# A nanobody against a DUF1064 domain-containing protein

The starting design is a nanobody (VHH) set against a DUF1064 domain-containing protein from Erythrobacteraceae. All structures and outcomes here are computed, and none has been tested experimentally.

Target: MKRYFARKTLCVHGHTHASSREASRCADLHLRERLGEITNLQVEPQFWFQIDGQPIKHLNGRRVGYKPDFTYTELPSQQDVAEDVKAKNGHMERDVPLRMAIFRHLFPHIELRVVK

Starting nanobody: QVQLQESGGGLVQAGGSLRLSCAASERFSSLLSVGWFRQAPGREREFLAQIDLSSGRAYYAESVKDRTTISRDNAKNTVYLEMNNLNADDTGIYFCAARLKYRGANGMPPRYWGQGTQVTVSS

The predicted pose of the binder on its target:
Amino acid sequence: MKRYFARKTLCVHGHTHASSREASRCADLHLRERLGEITNLQVEPQFWFQIDGQPIKHLNGRRVGYKPDFTYTELPSQQDVAEDVKAKNGHMERDVPLRMAIFRHLFPHIELRVVK
Amino acid sequence: QVQLQESGGGLVQAGGSLRLSCAASERFSSLLSVGWFRQAPGREREFLAQIDLSSGRAYYAESVKDRTTISRDNAKNTVYLEMNNLNADDTGIYFCAARLKYRGANGMPPRYWGQGTQVTVSS
């Protein structure tokens, strides 16, 4: 299956997002950062899965991982958060819930949130 | 990897001031933020202040914001914490911590911590 890289719509802050919902959330998160409610905002950071320091790989050798739409740190709590923005119809690719479950297990210090 | 070195701790009189330094091994262009925390004996590590290195914006814990300043010197790759009107409750080990920008590594690298510097406030 061909991997898709979204060189989509630039948001008002210069990021490229796969959908208008993600662009809208990016604007919301930047406002929260401006207000001092969050810090360390990152767009589409990649996480790779490991067990005992060994990468988990597909049969073709590619690494298995998860890419939330955003990560940031809430203030004053210092809680690290990963967000994934739902599609407008609430649809989620079949393997996404599995990757989210693995992510929550491997990165228990990061709170994973599904927005909308 | 980021290596952080705190300095400027020691014995301080009550009512006095401290100025701590945190020297980073990475250029500030590679960092998202640097913050300061402290840990008193028998207590959990407590957030004090953080500076966003791209914007220069500072964030402070409510309990210390009226007497605390965080700042940076890009040329020296160093972040400073100044705190005034010290009292005995300010005694503890002070740590700086940094976050790297995402650079194709795991998406939120763990915070990198310095070794800490002891601050002791005497009456």

Numbering is sequential along each chain, not an antibody scheme. The binder's CDR1 meets target N40, while CDR2 lies against target E33, R34, G36, T39 and L75. Framework residues F37 and F47 rest on target Q78. CDR3 reaches target Q46 and the surface around T71 and D80. Each round mutates the template, the best design so far, and is judged against it.

1. For binding to the target, L32P with S33E in CDR1 is predicted to be harmful. In the template, L32 packs against target N40 and S33 hydrogen-bonds to it. The variant has no reliable pose. Proline restricts the backbone and glutamate adds charge, but this round cannot separate their effects.

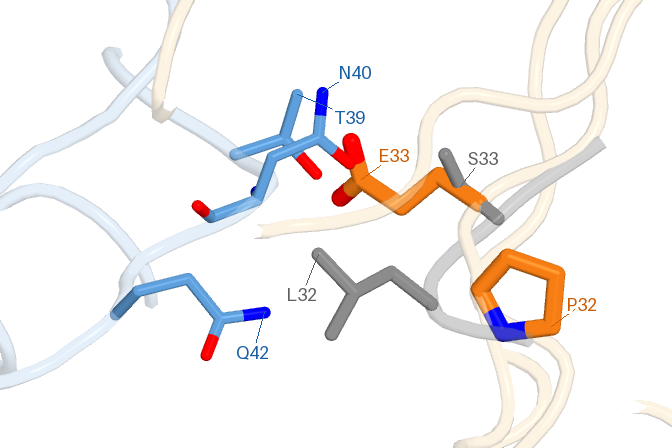
L32P and S33E laid onto the template's pose near target T39, N40 and Q42, with old side chains gray, new ones orange and target residues blue. Only one of the repeated predictions is pictured each time, with dashes for its possible hydrogen bonds; the text follows the consensus of the predictions, so the two can differ.

2. L100P in CDR3 makes predicted binding weaker. L100 has no lasting contact with the target, yet the variant cannot be placed with confidence. Proline removes a backbone hydrogen-bond donor and may disturb the shape of the loop.

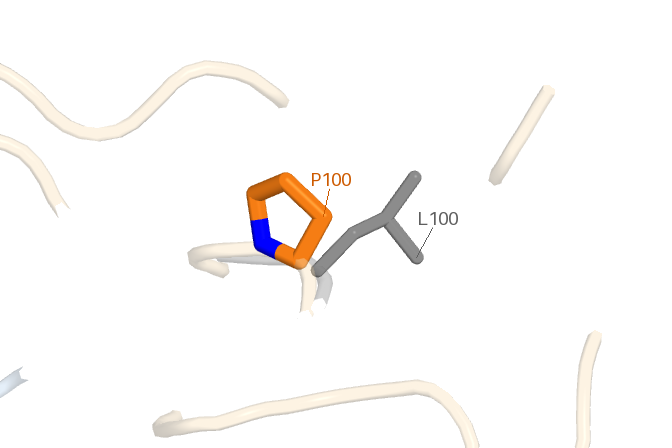
L100P laid onto the template's pose, with no target residue close enough to draw.

3. The binder with R111G in CDR3 should bind less avidly than the template. R111 hydrogen-bonds to target Q78, including its backbone. With glycine no convincing pose emerges, plausibly because the long hydrogen-bonding side chain is gone and the loop is looser.

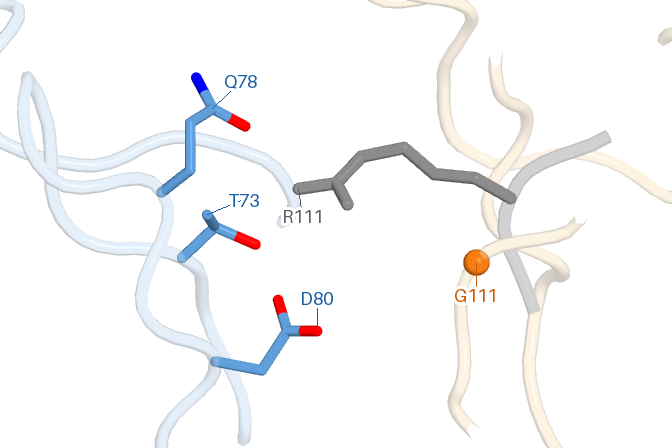
R111G with target T73, Q78 and D80.

4. The binder carrying R99N in CDR3 is expected to underperform the template. R99 forms a salt bridge with target D80, and the variant's placement is uncertain. Asparagine is shorter and neutral, so the likely cost is that charge pairing.

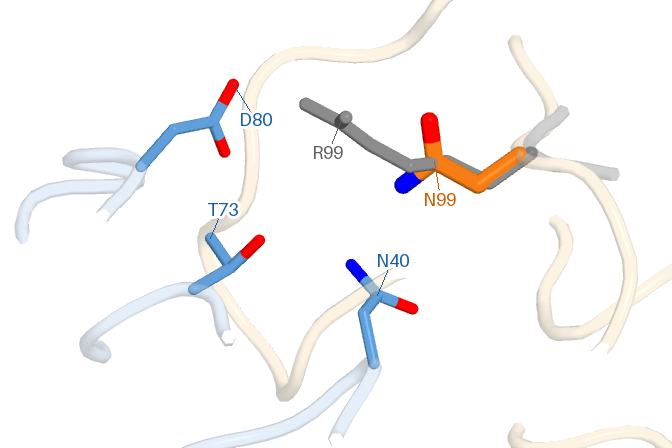
R99N laid onto the template's pose near target N40, T73 and D80.

5. If A105P and M108F are made in CDR3, binding is likely to be poorer. A105 only grazes target Q46, whereas M108 nestles among target F47, T71, D80 and I110. The variant finds no dependable pose. A rigid ring may fit there less well than flexible methionine, though the proline could equally be responsible.

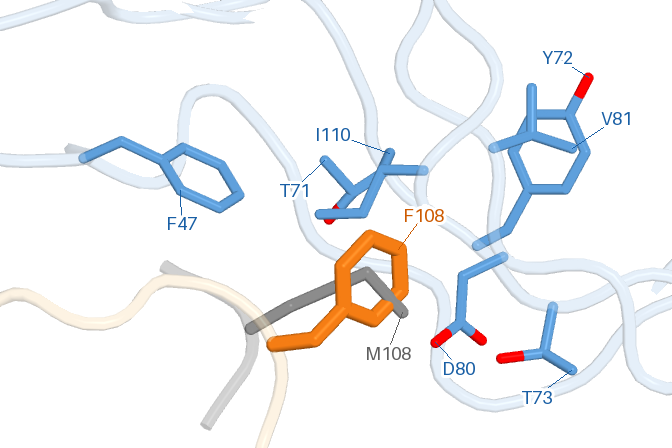
M108F with target F47, T71, Y72, T73, D80, V81 and I110.

6. The predicted consequence of Y59V in CDR2 with A105M in CDR3 is strengthened binding. Valine gives up the tyrosine's packing on target G36, T39 and L75, while methionine reaches target F107, a suitably hydrophobic partner. The pose shifts. Binder N106 gains a backbone hydrogen bond to target Q42 and packs on target P45, and binder M108 meets target Y72. The binder's L32 leaves target N40, its Q50 loses a hydrogen bond to target T39, and its D52 escapes the like charge of target E33. Neither mutation can be credited alone, and both enter the template.

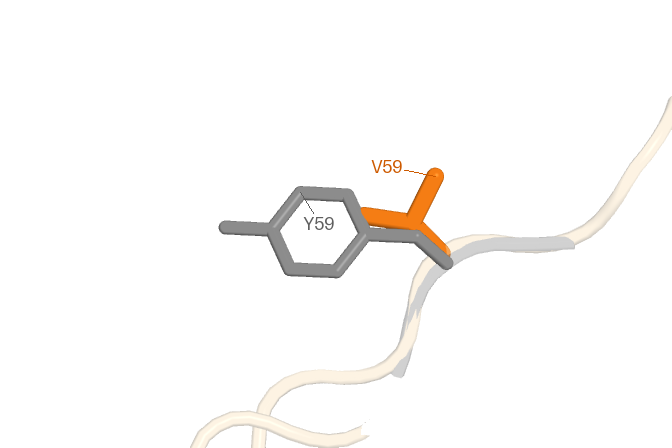
Y59V, with the old binder laid onto the new pose and no target residue close enough to draw.

7. For binding to the target, P110Y in CDR3 is predicted to be very harmful. The proline lies against target H109, and the tyrosine variant has no trustworthy pose. The compact ring probably both fits this spot and holds a bend that tyrosine cannot.

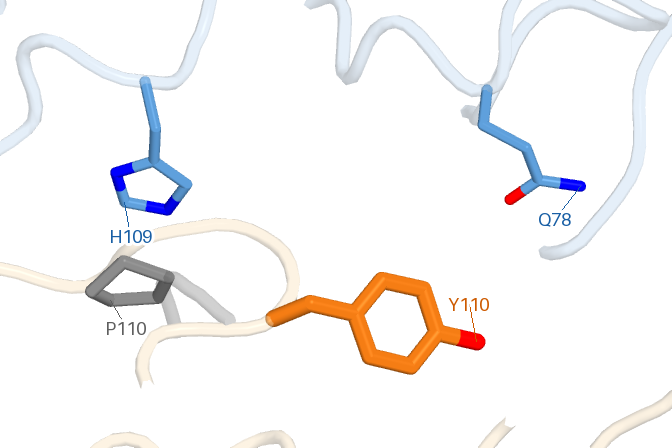
P110Y laid onto the template's pose near target Q78 and H109.

8. G107P in CDR3 makes predicted binding stronger. In the current template, glycine merely brushes target N40. Proline packs against target P45, Q46 and F47 and makes a backbone hydrogen bond to target Q42, taking over from binder N106 at Q42 and P45. Binder M105 leaves target F107 for target W48 and Q50, pairing backbone to backbone with W48. Proline seems to add nonpolar surface while fixing a useful loop shape, and it is carried forward.

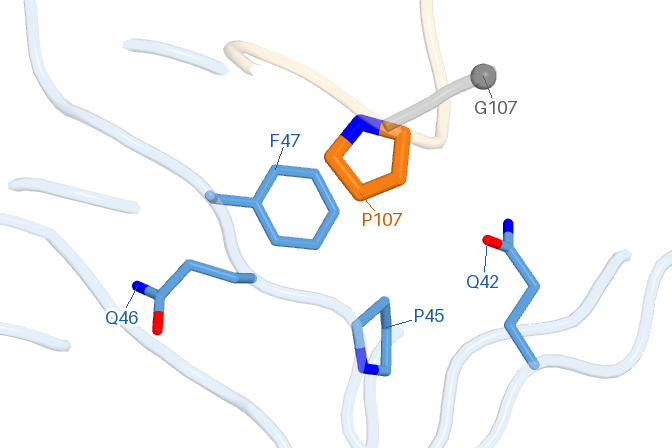
G107P with target Q42, P45, Q46 and F47.

9. The binder with F28L in CDR1 should bind more avidly than the template. Neither side chain holds a steady contact with the target, so the contacts do not explain the gain. Leucine joins the template.

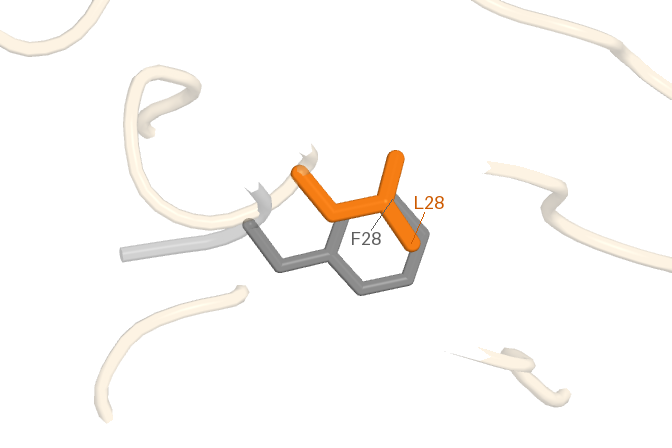
F28L, with no target residue close enough to draw.

10. The binder carrying V59Y in CDR2 and M105Y in CDR3 is expected to outperform the template. Valine scarcely reaches target T39, but the restored tyrosine covers target G36, T39 and L75. Y105 keeps the backbone pairing with target W48 and the packing on W48 and Q50, and adds target F107. Broad rings plausibly suit both surfaces, though their shares of the gain are unknown. Binder L32 returns to target N40 as binder Q50 loses a hydrogen bond there. Binder R57 bonds to the backbone of target E33, and binder F47 moves from target L75 to P76. Both tyrosines are kept.

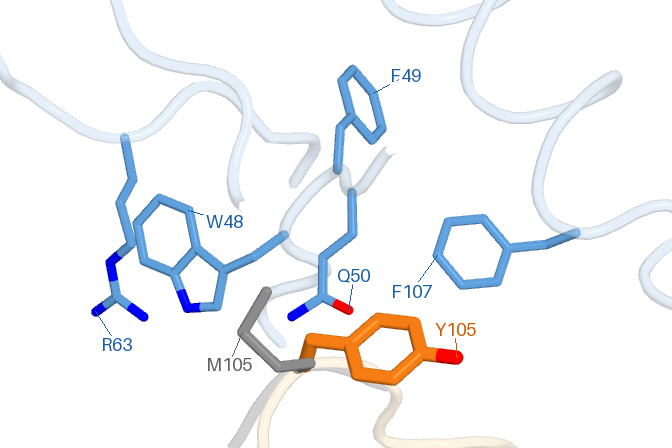
M105Y with target W48, F49, Q50, R63 and F107.

11. If S33E in CDR1 and L100P in CDR3 are made, binding is likely to be much poorer. Neither original residue steadily touches the target in this template, nor does the proline. The pose shifts, bringing binder E33 onto target F5 and binder R103 to target Q50 and L106. The binder's L32, F37 and F47 lose target N40, Q78 and P76, respectively. Round 2 makes a proline-distorted CDR3 the likelier cause.

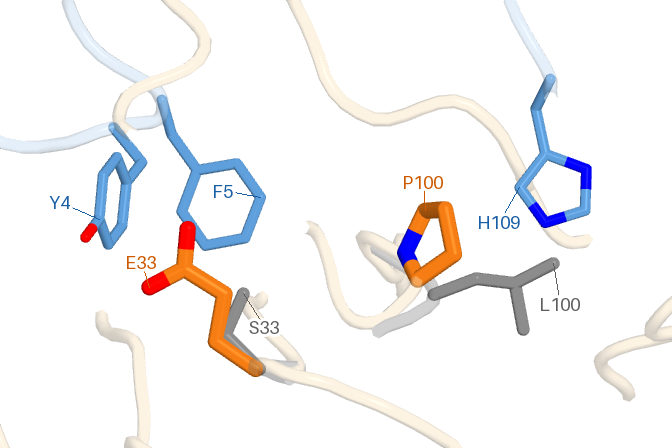
S33E and L100P, with the old binder laid onto the new pose and target Y4, F5 and H109 drawn.

12. The predicted consequence of N106Y in CDR3 is greatly weakened binding. Asparagine packs on target F107, and tyrosine touches both that residue and target F47. However, binder Y105 loses target F107 and binder F47 loses target P76. The new ring appears to gain contact at its neighbor's expense.

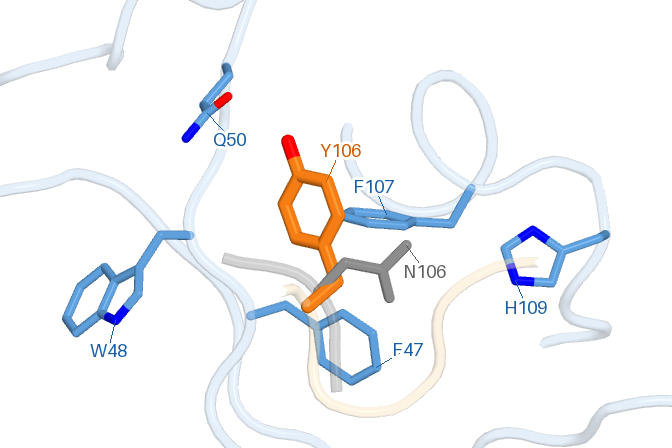
N106Y with target F47, W48, Q50, F107 and H109.

13. For binding to the target, Y102R with P109N in CDR3 is predicted to be harmful. Y102 skims target Q46 and P109 skims target H109, while neither replacement keeps a steady contact. Binder P110 also comes away from target H109. Losing P109 may relax the loop, but the arginine could contribute too.

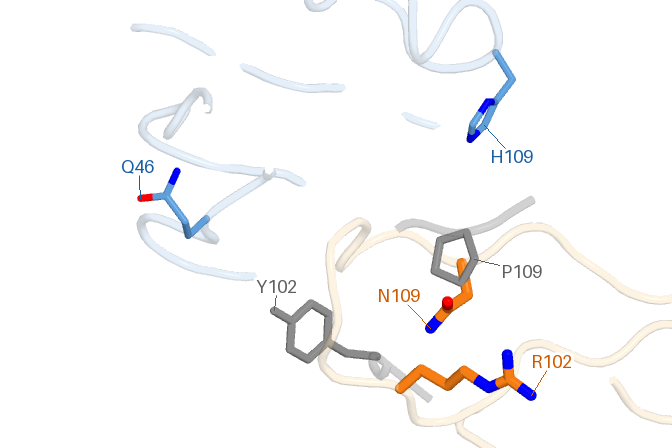
Y102R and P109N with target Q46 and H109.

14. S33E in CDR1 makes predicted binding about the same. Glutamate gains a hydrogen bond to target N40 that serine lacks in this template, and binder R99 gains one to target T73. Such bonds may only replace bonds to water. The template keeps serine, and the result points further to L100P as the problem in round 11.

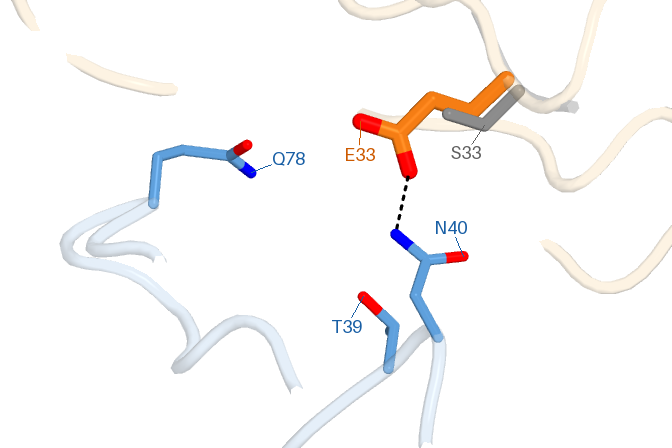
S33E with target T39, N40 and Q78.

15. The binder with L32P in CDR1 and Y102W in CDR3 should bind less avidly than the template. Proline loses leucine's packing on target N40, while tryptophan, like tyrosine, hardly touches target Q46. Binder R99 again bonds to target T73. L32P is the suspect shared with round 1, although neither round isolates it.

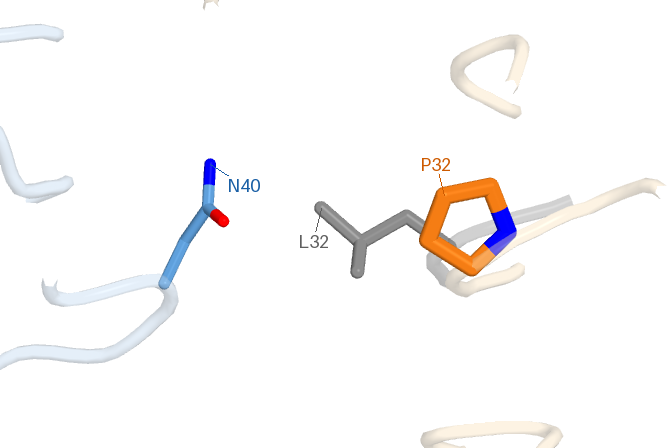
L32P with target N40.

16. The binder carrying Y102M and N106T in CDR3 is expected to underperform the template. Methionine loses the light touch on target Q46. Threonine retains target F107 and adds target F47. The binder's Q50 and R99 gain hydrogen bonds to target N40 and T73, but its L32, F47 and R57 lose their hold on target N40, P76 and E33, respectively. The cost seems spread across the interface and cannot be assigned to either mutation.

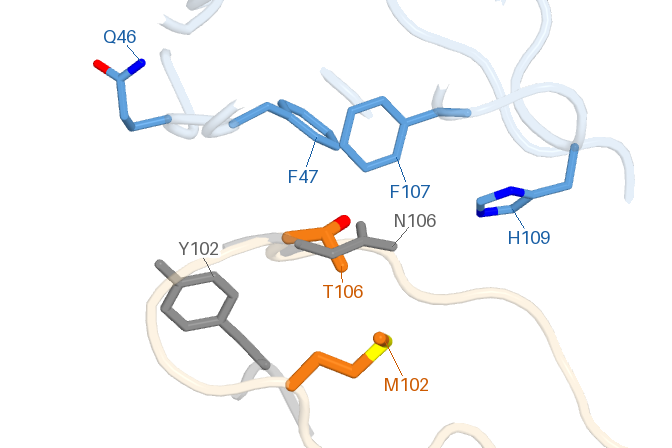
N106T and Y102M with target Q46, F47, F107 and H109.

17. If L53F is made in CDR2, binding is likely to be comparable. Neither residue has a persistent target contact, so the larger ring presumably has nothing to engage. The template keeps leucine.

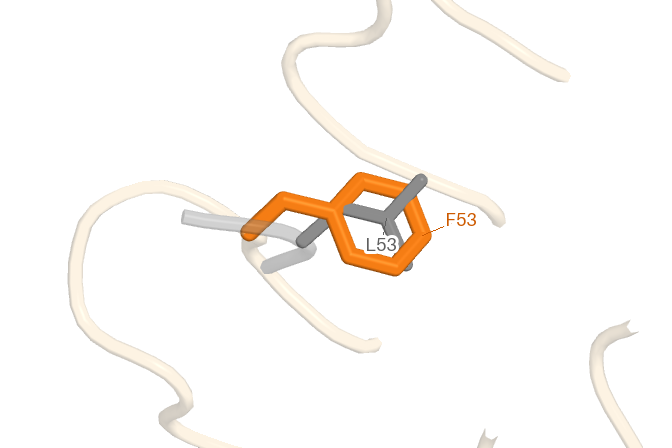
L53F, with no target residue close enough to draw.

18. The predicted consequence of L53F in CDR2 with N106T in CDR3 is greatly weakened binding. F53 again stays clear of the target. Where asparagine packs on target F107, threonine only brushes target F47 and F107. Binder F47 loses target P76, and binder R57 loses its hydrogen bonds to the backbone of target E33 and R34. Since L53F alone changes little, threonine is the probable cause. Both replacements for N106 draw toward target F47 and accompany losses elsewhere, suggesting that asparagine helps seat the loop.

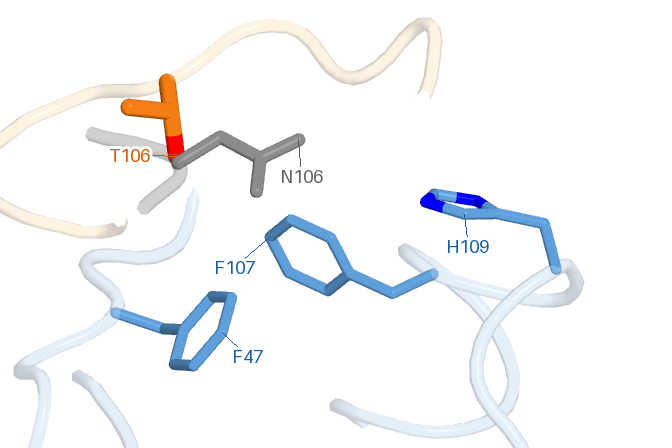
N106T with target F47, F107 and H109.

The best design is the template from round 10, which differs from the start by F28L, A105Y and G107P. It is predicted to bind far better than the starting nanobody, with moderate confidence in the modelled interface.

Final nanobody: QVQLQESGGGLVQAGGSLRLSCAASERLSSLLSVGWFRQAPGREREFLAQIDLSSGRAYYAESVKDRTTISRDNAKNTVYLEMNNLNADDTGIYFCAARLKYRGYNPMPPRYWGQGTQVTVSS

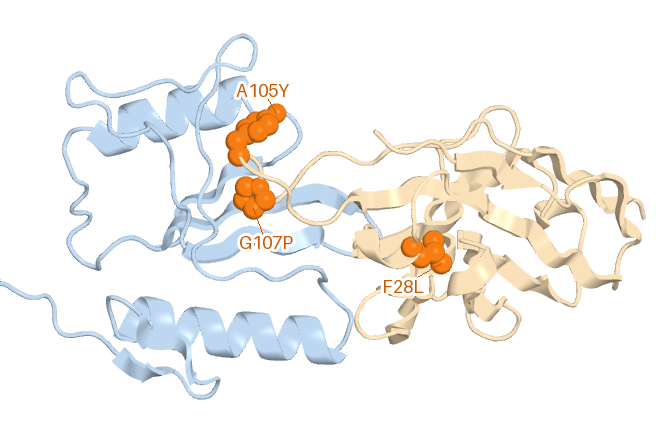
The whole final complex, with the target pale blue, the binder pale orange and side chains that differ from the start as orange spheres.

The predictions favor a binder whose CDR3 carries the interface. Tyrosine at 105 lies against target W48, Q50 and F107, with asparagine beside it at 106. Proline at 107 fits the target loop at P45 to F47, flexible methionine at 108 fills the surface around target T71, Y72 and I110, and proline at 110 meets target H109. Arginines at 99 and 111 answer target D80 and Q78.

Outside CDR3, the favored design has leucine at 32 against target N40, arginine at 57 bonding to the target helix at E33 and R34, tyrosine at 59 over target G36, T39 and L75, and framework phenylalanines on target Q78. Leucine at 28 helps for reasons the contacts do not reveal.

The predictions argue against proline at binder position 100, tyrosine at 110, tyrosine or threonine at 106, and loss of either arginine at 99 or 111. On the weaker evidence of paired mutations, they also discourage proline at 32 and changes at 102, 108 or 109. An added contact is no reliable gain here, especially when established contacts are lost with it.